Worked Problems in Binder Design: A Nanobody on a DUF1330 Protein

In the middle of this site, a leucine on the target offers a greasy foothold among charged neighbors. Any binder landing here has to satisfy both characters at once. The target is a DUF1330 domain-containing protein from Bradyrhizobium, and the binder is a nanobody, whose three variable loops (CDR1, CDR2 and CDR3) supply most of the contacts.

Target sequence: MAAALAAGIGIGSFGVHALHAQSEHPVYMIEDNTVIDPAGFAKEFAPLARESLETYGGQYLGGGSGVSIDGDPPKGRVVLVRWESVRQMMKWRHSPEYNAARTVGERYGRFRIFAVDGVPQ
Starting binder sequence: QVQLQESGGGLVQAGGSLRLSCAASGRTFSIYLIGWFRQAPGTEREFVAAIFWERGIPYYADSVKGRFTISIDKAKNTVYLQMNSLKPEDTAVYYCAAFVYVSSTRVRLYWGQGTQVTVSS

The two are predicted to dock like this:
């Protein structure tokens, strides 16, 4: 794939879409959520969120409070999800199923979600 | 299984109103959350509004807050969407969707067939 910048042409589309263009390897999504109302979050958000993940092929790997090894863990609830590709993860992130879940969940907590590339399989 | 049937779509002038209905039917089922999604040509389906069946707590997408009102009639197993101050941007196929209990902690999403809403300038 050629570099984005060359004489006489504009910046290519490589940058922002690099994860999407390389959809053959997994990505690991990390949620570091601040749960304000644990009962409401569990009762009203979690079932919707779980259905959205399953619909789009997200694989729940684990979650909960962090265990200290060195330094303090994140204070919130941490969730780890594996996606077979960045394309599938982004399809989920923009899905109507997740947006409905998120609208409900924002009453009971705040969301911080990011992802890292997995090792190619 | 649950079946969802929308009605009430049509053509309306900008600034006008429409009321959508969605009747849920089938063998024994319990609705967790029911609501409306929409899809304009060439776009992804997006969340519009939903309401928790038992407690009647409504949720709205930012784009429709203050203009749309969701409500339920439990005796008729029906959800309604009152759409006021309609804009051309509200033109879409509107889908009823229900999250239905499959166990005490799990839900499954079911879709209706959709009803067309067209808002002319």
């Amino acid at each position: 794939m050629a570099a984005a910048l060359a004489a006489g042409i504009g910046i290519g589309s490589f940058g922002v879409h690099a994860l999407h263009a390389q959809s053959e390897h997994p990505v690991y999504m990390i949620e570091d959520n601040t749960v304000i109302d644990p009962a409401g979050f569990a009762k009203e958000f979690a079932p919707l969120a779980r259905e959205s993940l399953e619909t789009y092929g997200g694989q729940y790997l684990g979650g909960g409070s962090g265990v200290s090894i060195d330094g303090d863990p994140p204070k919130g609830r941490v969730v780890l999800v594996r996606w077979e590709s960045v394309r599938q993860m982004m399809k989920w992130r923009h899905s109507p199923e997740y947006n409905a879940a998120r609208t409900v969940g924002e009453r009971y907590g705040r969301f911080r979600i990011f992802a890292v590339d997995g090792v190619p399989q | 299984q649950v079946q969802l049937q929308e009605s009430g779509g049509g053509l309306v002038q900008a600034g006008g109103s429409l009321r959508l209905s969605c009747a849920a039917s089938g063998r024994t089922f319990s609705i967790y959350l029911i609501g409306w999604f929409r899809q304009a040509p060439g776009t992804e389906r997006e969340f519009v509004a939903a309401i928790f069946w038992e407690r009647g707590i409504p949720y709205y997408a930012d784009s429709v807050k203050g203009r749309f009102t969701i409500s339920i009639d439990k005796a008729k197993n029906t959800v309604y969407l009152q759409m006021n101050s309609l804009k051309p941007e509200d033109t879409a196929v509107y889908y009823c969707a229900a999250f239905v209990y499959v166990s005490s902690t799990r839900v499954r999403l079911y879709w209706g067939q959709g009803t067309q809403v067209t808002v002319s300038s």

Residue numbers run sequentially along each chain. The leucine is target Leu48. Around it lie target Lys43, Glu44, Arg50, Glu51 and Glu54, with Pro47 close by; a second stretch, from Pro96 to Tyr108, completes the site. Both the structures and the outcomes below are computed, scored at the modelled interface, and nothing has been measured. Each candidate is compared with the reference, the best design so far, which at first is the starting binder.

1. Q: What do the mutations Tyr32Ile and Pro58Trp do to binding? A: Together they are predicted to weaken it greatly, so the reference stays. In the reference, binder Tyr32 (CDR1) hydrogen-bonds to the backbone of target Lys43 and Glu44 and rests against Glu44, Pro47 and Leu48. Binder Pro58 (CDR2) only grazes target Arg107. Neither replacement has a dependable modelled position. Isoleucine cannot make tyrosine's side-chain hydrogen bonds, which may contribute, but the bulky tryptophan could equally be at fault.

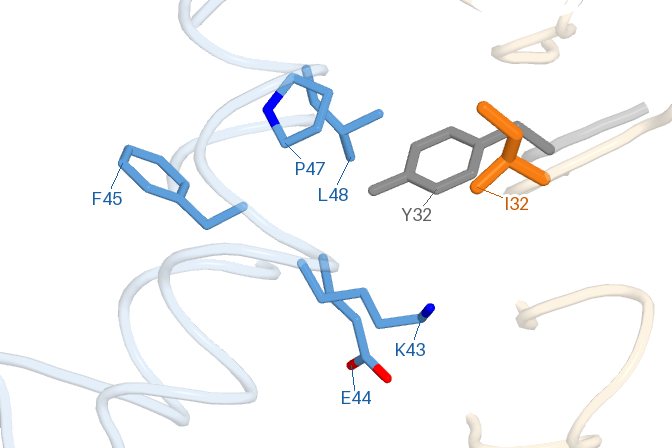
Close-up of Tyr32Ile, with the old side chain in gray, the new one in orange and target residues Lys43, Glu44, Phe45, Pro47 and Leu48 in blue. Only one of the repeated predictions is pictured each time, with dashes for its possible hydrogen bonds; a bond that most other predictions lack is treated as absent in the text.

2. Q: I hope you don't mind my asking, but do Tyr32Ile and Thr105Tyr reduce how well the binder holds onto the target? A: Yes, the predicted hold is reduced, and the reference is unchanged. The same Tyr32 hydrogen bonds and packing are at stake, while binder Thr105 (CDR3) has only slight contact with target Pro47. Again, neither new side chain is placed reliably. The loss of tyrosine's polar group is a plausible cause, though the pair cannot be separated.

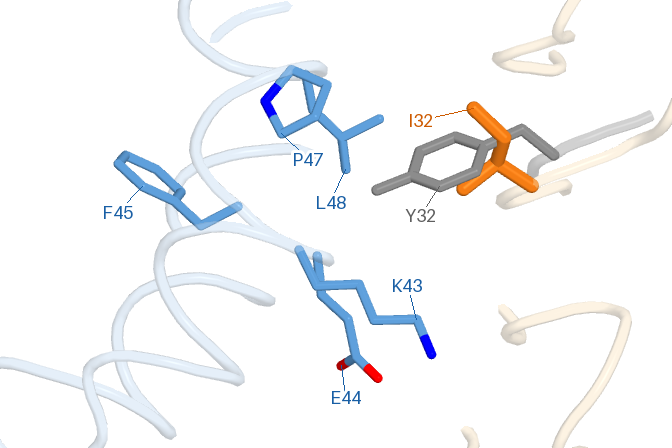
Close-up of Tyr32Ile with target residues Lys43, Glu44, Phe45, Pro47 and Leu48.

3. Q: Are Tyr32Asp and Arg106Trp something I'd regret ordering, binding-wise? A: Probably; binding is predicted to get worse, and the reference stands. Asp32 keeps just a faint touch on target Leu48. In CDR3, binder Arg106 forms a salt bridge with target Glu54, despite lying near the like-charged Arg50; Trp106 still packs against both but has no charge to pair with Glu54. An acidic residue beside Glu44 is likely unwelcome too, so either mutation could be responsible.

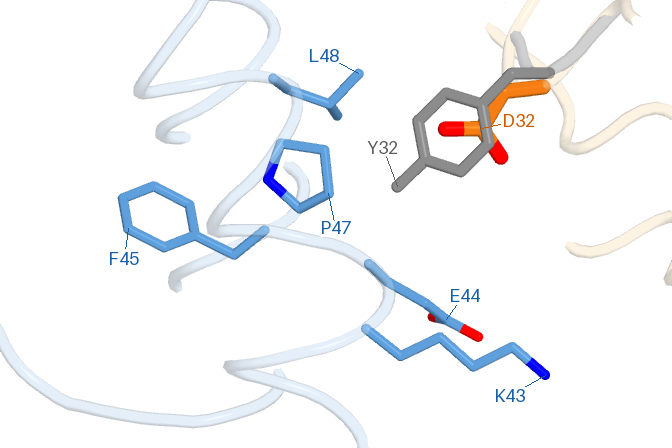
Close-up of Tyr32Asp with target residues Lys43, Glu44, Phe45, Pro47 and Leu48.

4. Q: Would Phe52Leu and Phe99Trp tighten or loosen the grip on the target? A: Tighten it, by prediction, and both mutations enter the reference. Binder Leu52 (CDR2) keeps the contact with target Glu44 but gives up Val104. Binder Trp99 (CDR3) stays on Leu48 and exchanges Glu51 for Ala100. Elsewhere, the backbone of binder Pro58 gains a hydrogen bond to target Arg107, Tyr59 reaches Tyr108 and Val107 reaches Glu51. Tryptophan's larger aromatic surface may help, but the pair shares the credit.

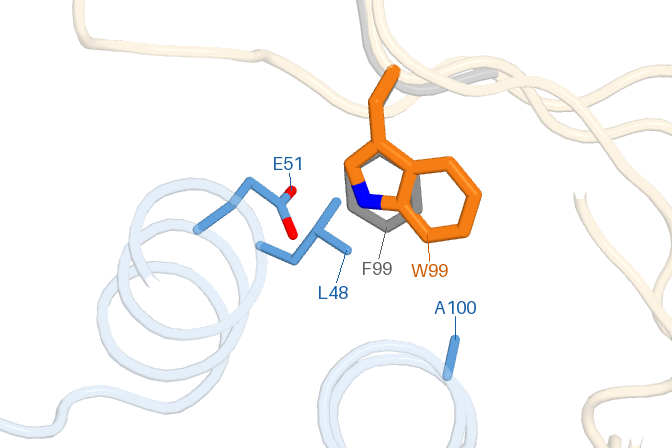
Close-up of Phe99Trp with target residues Leu48, Glu51 and Ala100.

5. Q: What do Ile57Leu and Tyr59Glu do to binding? A: They are predicted to weaken it severely, so neither is kept. Both positions are in CDR2. Binder Ile57 merely brushes target Arg107, whereas Tyr59 packs against Val104, Arg107 and Tyr108 and hydrogen-bonds to Tyr108. Neither replacement settles into a trustworthy position. Glutamate might have been expected to attract Arg107, but it lacks tyrosine's aromatic surface, a likely part of the loss.

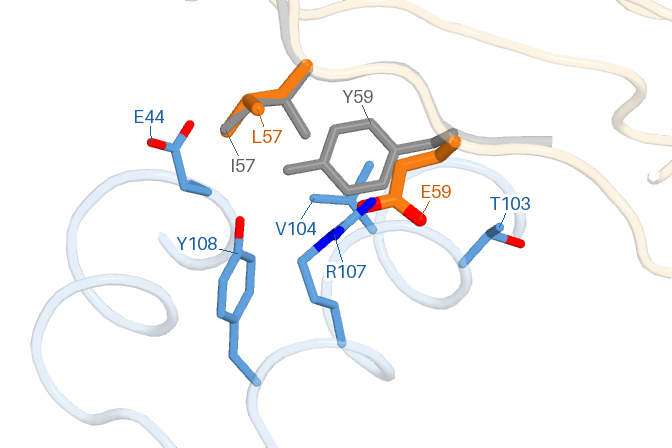
Close-up of Tyr59Glu and Ile57Leu with target residues Glu44, Thr103, Val104, Arg107 and Tyr108.

6. Q: I hope you don't mind my asking, but do Tyr59Met and Trp99Ser reduce how well the binder holds onto the target? A: Yes, the hold is predicted to be much reduced, and the reference remains. Tyr59 loses its ring and its hydrogen bond to target Tyr108; Trp99 loses the broad surface it lays on Leu48 and Ala100. The model places neither new side chain with confidence. Serine is small and polar, a poor substitute on a greasy patch, but the damage cannot be divided between the two.

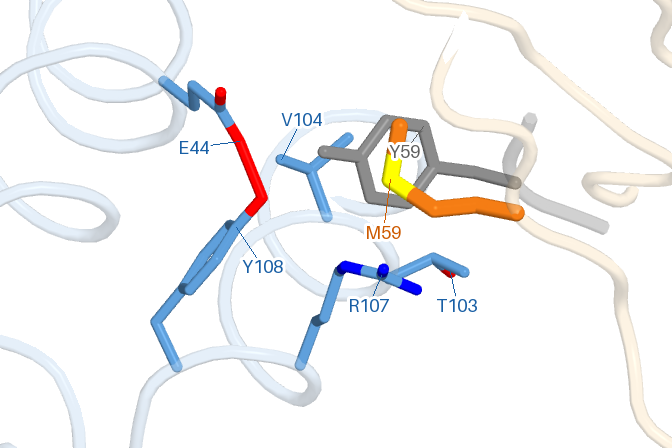
Close-up of Tyr59Met with target residues Glu44, Thr103, Val104, Arg107 and Tyr108.

7. Q: Are Trp99Tyr and Arg106Glu something I'd regret ordering, binding-wise? A: Probably; binding is predicted to get far worse, and the reference is retained. Trp99 covers target Leu48 and Ala100, and Arg106 pairs with Glu54. In the candidate, both positions lose their reliable placement. Reversing the charge at 106 would set glutamate against Glu54, so repulsion is a reasonable suspicion, although Trp99Tyr is not tested alone.

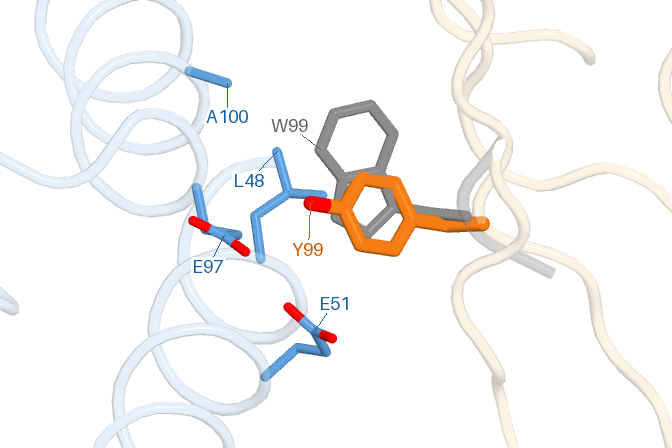
Close-up of Trp99Tyr, the variant laid onto the earlier design's pose, with target residues Leu48, Glu51, Glu97 and Ala100.

8. Q: Would Phe29Ser and Arg108Lys tighten or loosen the grip on the target? A: Tighten it, the prediction says, and both mutations join the reference. The contacts do not show why. Binder position 29 (CDR1) has no steady target contact before or after, and position 108 (CDR3) lightly touches target Glu51 either way, keeping its positive charge. Two contacts even disappear: binder Tyr32 with Pro47, and Leu109 with Glu97.

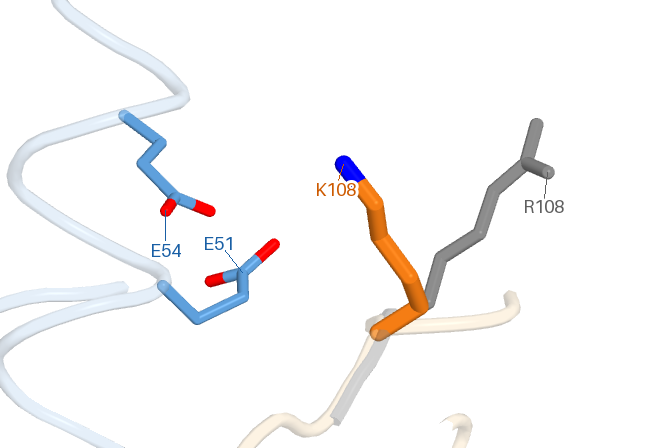
Close-up of Arg108Lys with target residues Glu51 and Glu54.

9. Q: What does Tyr32Leu do to binding? A: It is predicted to strengthen it, and this single mutation is carried forward. Tyr32 gives up its hydrogen bonds to target Glu44 and to the backbone of Lys43 and Glu44. Leu32 packs on Glu44, Pro47 and Leu48 instead. Binder Leu33 also gains Val104, Arg55 gains Glu44 and Ile57 gains Arg107, while Pro58 loses its backbone hydrogen bond to Arg107. Greasy contact with Pro47 and Leu48 may repay the lost polar bonds, though the isoleucine candidates show that being nonpolar is no guarantee here.

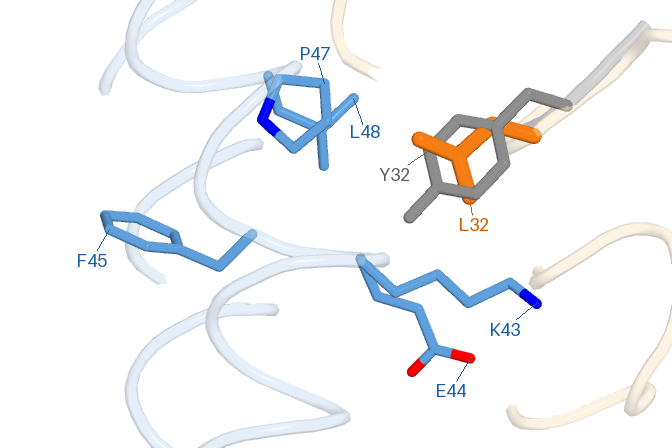
Close-up of Tyr32Leu with target residues Lys43, Glu44, Phe45, Pro47 and Leu48.

10. Q: I hope you don't mind my asking, but do Arg55Lys and Trp99Phe reduce how well the binder holds onto the target? A: No, the predicted hold is essentially unaffected, and the reference stays. Binder Lys55 (CDR2) preserves the salt bridge with target Glu44 but loses arginine's hydrogen bond to Tyr108. Phe99 keeps Leu48 and trades Ala100 for Glu51. Conserved charge at one position and conserved aromaticity at the other probably account for the small effect.

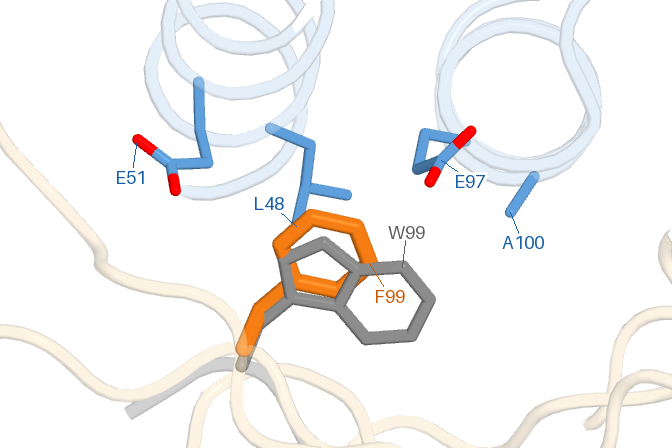
Close-up of Trp99Phe with target residues Leu48, Glu51, Glu97 and Ala100.

11. Q: Are Ile57Val and Tyr59Arg something I'd regret ordering, binding-wise? A: Not really; binding is predicted to be about unchanged, and the reference is kept. Val57 loses the packing on target Arg107. Arg59 still covers Thr103, Val104 and Arg107, and its side chain adds a hydrogen bond to the backbone of Thr103. That bond may offset the cost of placing one positive charge near another, Arg107.

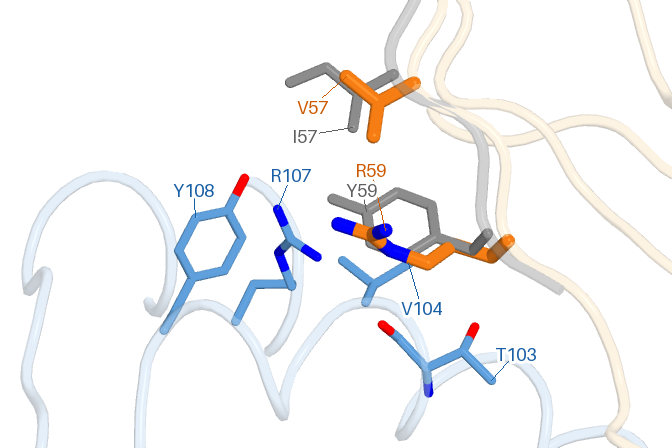
Close-up of Tyr59Arg and Ile57Val with target residues Thr103, Val104, Arg107 and Tyr108.

12. Q: Would Leu32Phe tighten or loosen the grip on the target? A: Neither, likely; the prediction is level and leucine stays in the reference. Phe32 holds target Glu44 and Leu48 but releases Pro47. The Pro58 backbone hydrogen bond to Arg107 returns, while binder Leu33, Arg55 and Ile57 each drop a contact. Phenylalanine is also large and nonpolar, which may be why the change costs little.

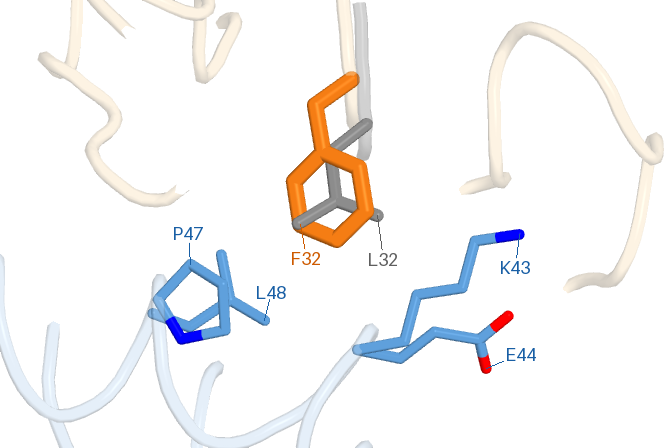
Close-up of Leu32Phe with target residues Lys43, Glu44, Pro47 and Leu48.

13. Q: What does Leu33Ile do to binding? A: Nothing notable; it is predicted to hold steady, and the reference is unchanged. In CDR1, Ile33 packs on target Leu48 and Val104 just as Leu33 does. Tyr59 gains a hydrogen bond to Glu44, while a few neighboring contacts lapse. The two side chains match in size and greasiness, a likely reason for the tie.

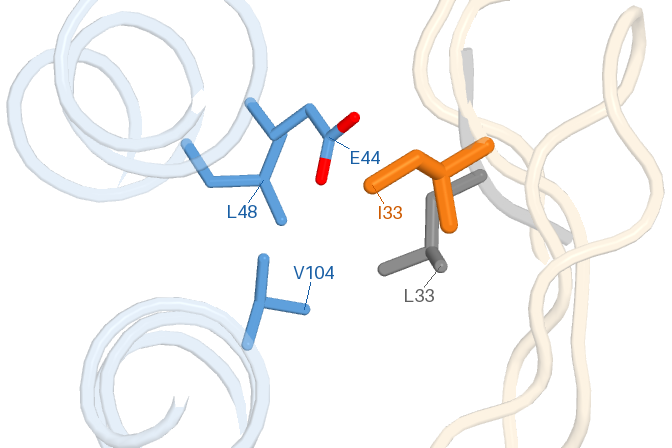
Close-up of Leu33Ile with target residues Glu44, Leu48 and Val104.

14. Q: I hope you don't mind my asking, but does Leu33Lys reduce how well the binder holds onto the target? A: Yes, by prediction the hold is greatly reduced, and the reference stays. The mutation is alone, so the loss belongs to it. Leu33 meets nonpolar Leu48 and Val104 on the target; Lys33 has no reliable modelled position. A charged group is probably costly to bury against such partners.

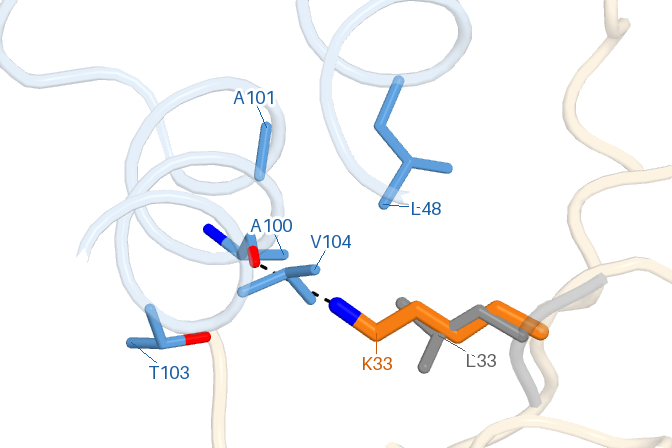
Close-up of Leu33Lys with target residues Leu48, Ala100, Ala101, Thr103 and Val104.

15. Q: Is Ile57Thr something I'd regret ordering, binding-wise? A: Not really; binding is predicted to be about the same, and the reference remains. Thr57 only skims target Arg107, where Ile57 packs on it. The Pro58 backbone hydrogen bond to Arg107 reappears, while binder Arg45 leaves Pro96 and Arg55 no longer packs on Glu44. The smaller, more polar side chain seems tolerable because this position contributes little.

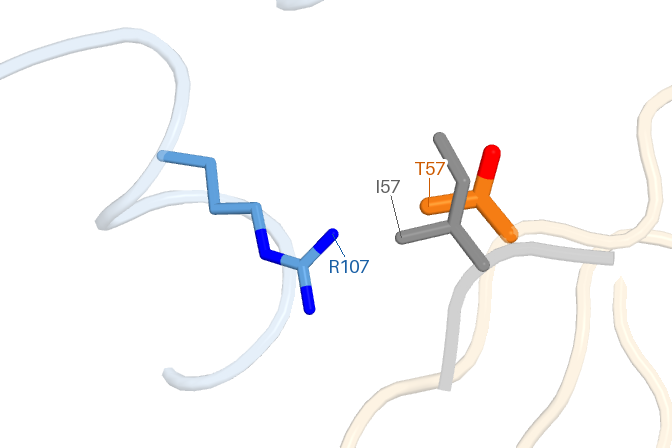
Close-up of Ile57Thr with target residue Arg107.

16. Q: Would Leu32Ile and Tyr59Arg tighten or loosen the grip on the target? A: Loosen it, the prediction suggests, so neither is adopted. Ile32 loses target Pro47 but keeps Glu44 and Leu48. Arg59 again bonds to the backbone of Thr103 near like-charged Arg107, now without Val104. Binder Arg106 also stops packing on Arg50. Since Arg59 was tolerated alongside Val57, Ile32 is the likelier burden, perhaps because its branched shape fits less well, but this remains unproven.

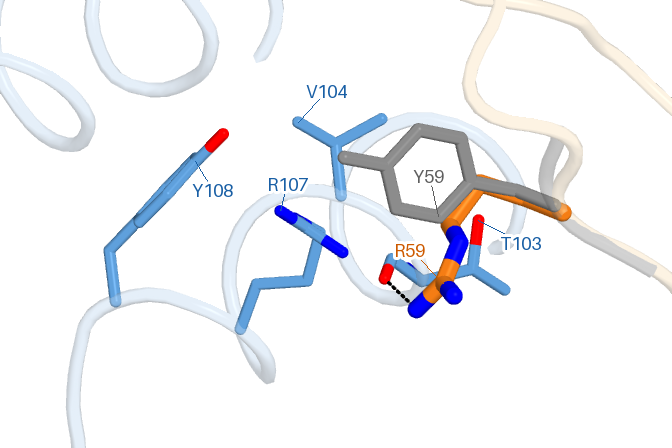
Close-up of Tyr59Arg with target residues Thr103, Val104, Arg107 and Tyr108.

17. Q: What do Tyr59His and Tyr101Ile do to binding? A: Nothing notable; binding is predicted to hold steady, and the reference is not replaced. His59 packs on target Thr103, Val104 and Arg107, as Tyr59 does. Binder Tyr101 (CDR3) barely meets Lys43, and Ile101 has no steady contact at all. Histidine is also an aromatic ring, which may explain why it serves.

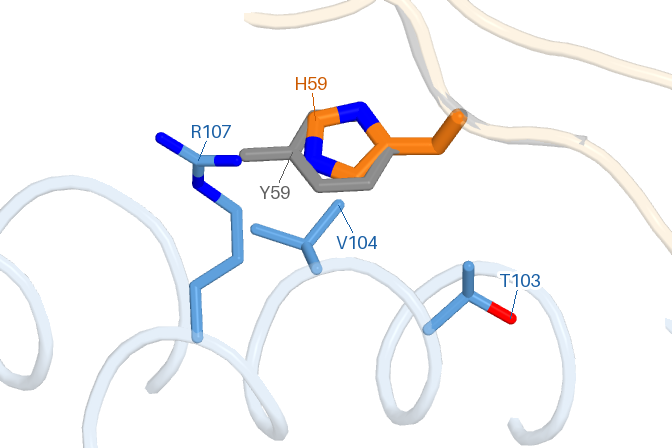
Close-up of Tyr59His, the old binder laid onto the new pose, with target residues Thr103, Val104 and Arg107.

The overall best is therefore the reference set by Tyr32Leu, which also carries Phe29Ser, Phe52Leu, Phe99Trp and Arg108Lys. It is predicted to be far better than the starting binder, with a confidently modelled interface.

Final binder sequence: QVQLQESGGGLVQAGGSLRLSCAASGRTSSILLIGWFRQAPGTEREFVAAILWERGIPYYADSVKGRFTISIDKAKNTVYLQMNSLKPEDTAVYYCAAWVYVSSTRVKLYWGQGTQVTVSS

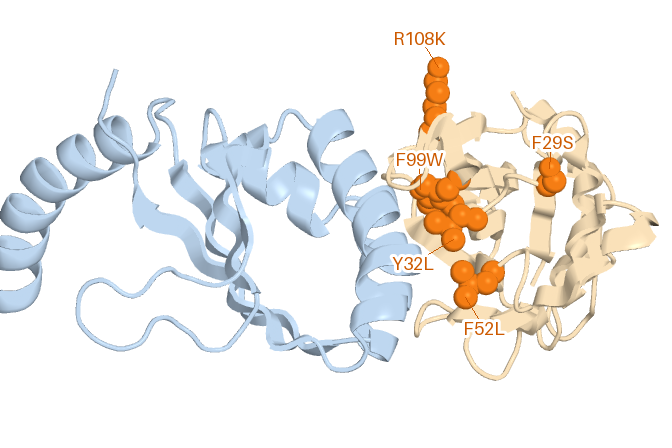
The whole final complex, with the target in pale blue, the binder in pale orange and the side chains that differ from the start as orange spheres.

What does this target want from a binder? The predictions favor a greasy center with charges matched around it. At binder position 33, a nonpolar side chain such as leucine or isoleucine suits target Leu48 and Val104, and lysine should be avoided. At 32, leucine is favored and phenylalanine comes close; isoleucine appears only in weaker pairs, and aspartate in one, so both are doubtful rather than excluded. At 99, a large aromatic, tryptophan or phenylalanine, covers Leu48, while serine and tyrosine fare badly only in company. At 106, arginine pairs with target Glu54, and losing or reversing that charge is a risk, though never tested alone. At 55, a positive charge answers Glu44. At 59, tyrosine or histidine fits beside Val104 and Arg107, arginine gives mixed results, and glutamate and methionine look poor in their pairs. Position 57 is forgiving of valine and threonine. The gain from Phe29Ser with Arg108Lys is a reminder that visible contacts do not explain every prediction.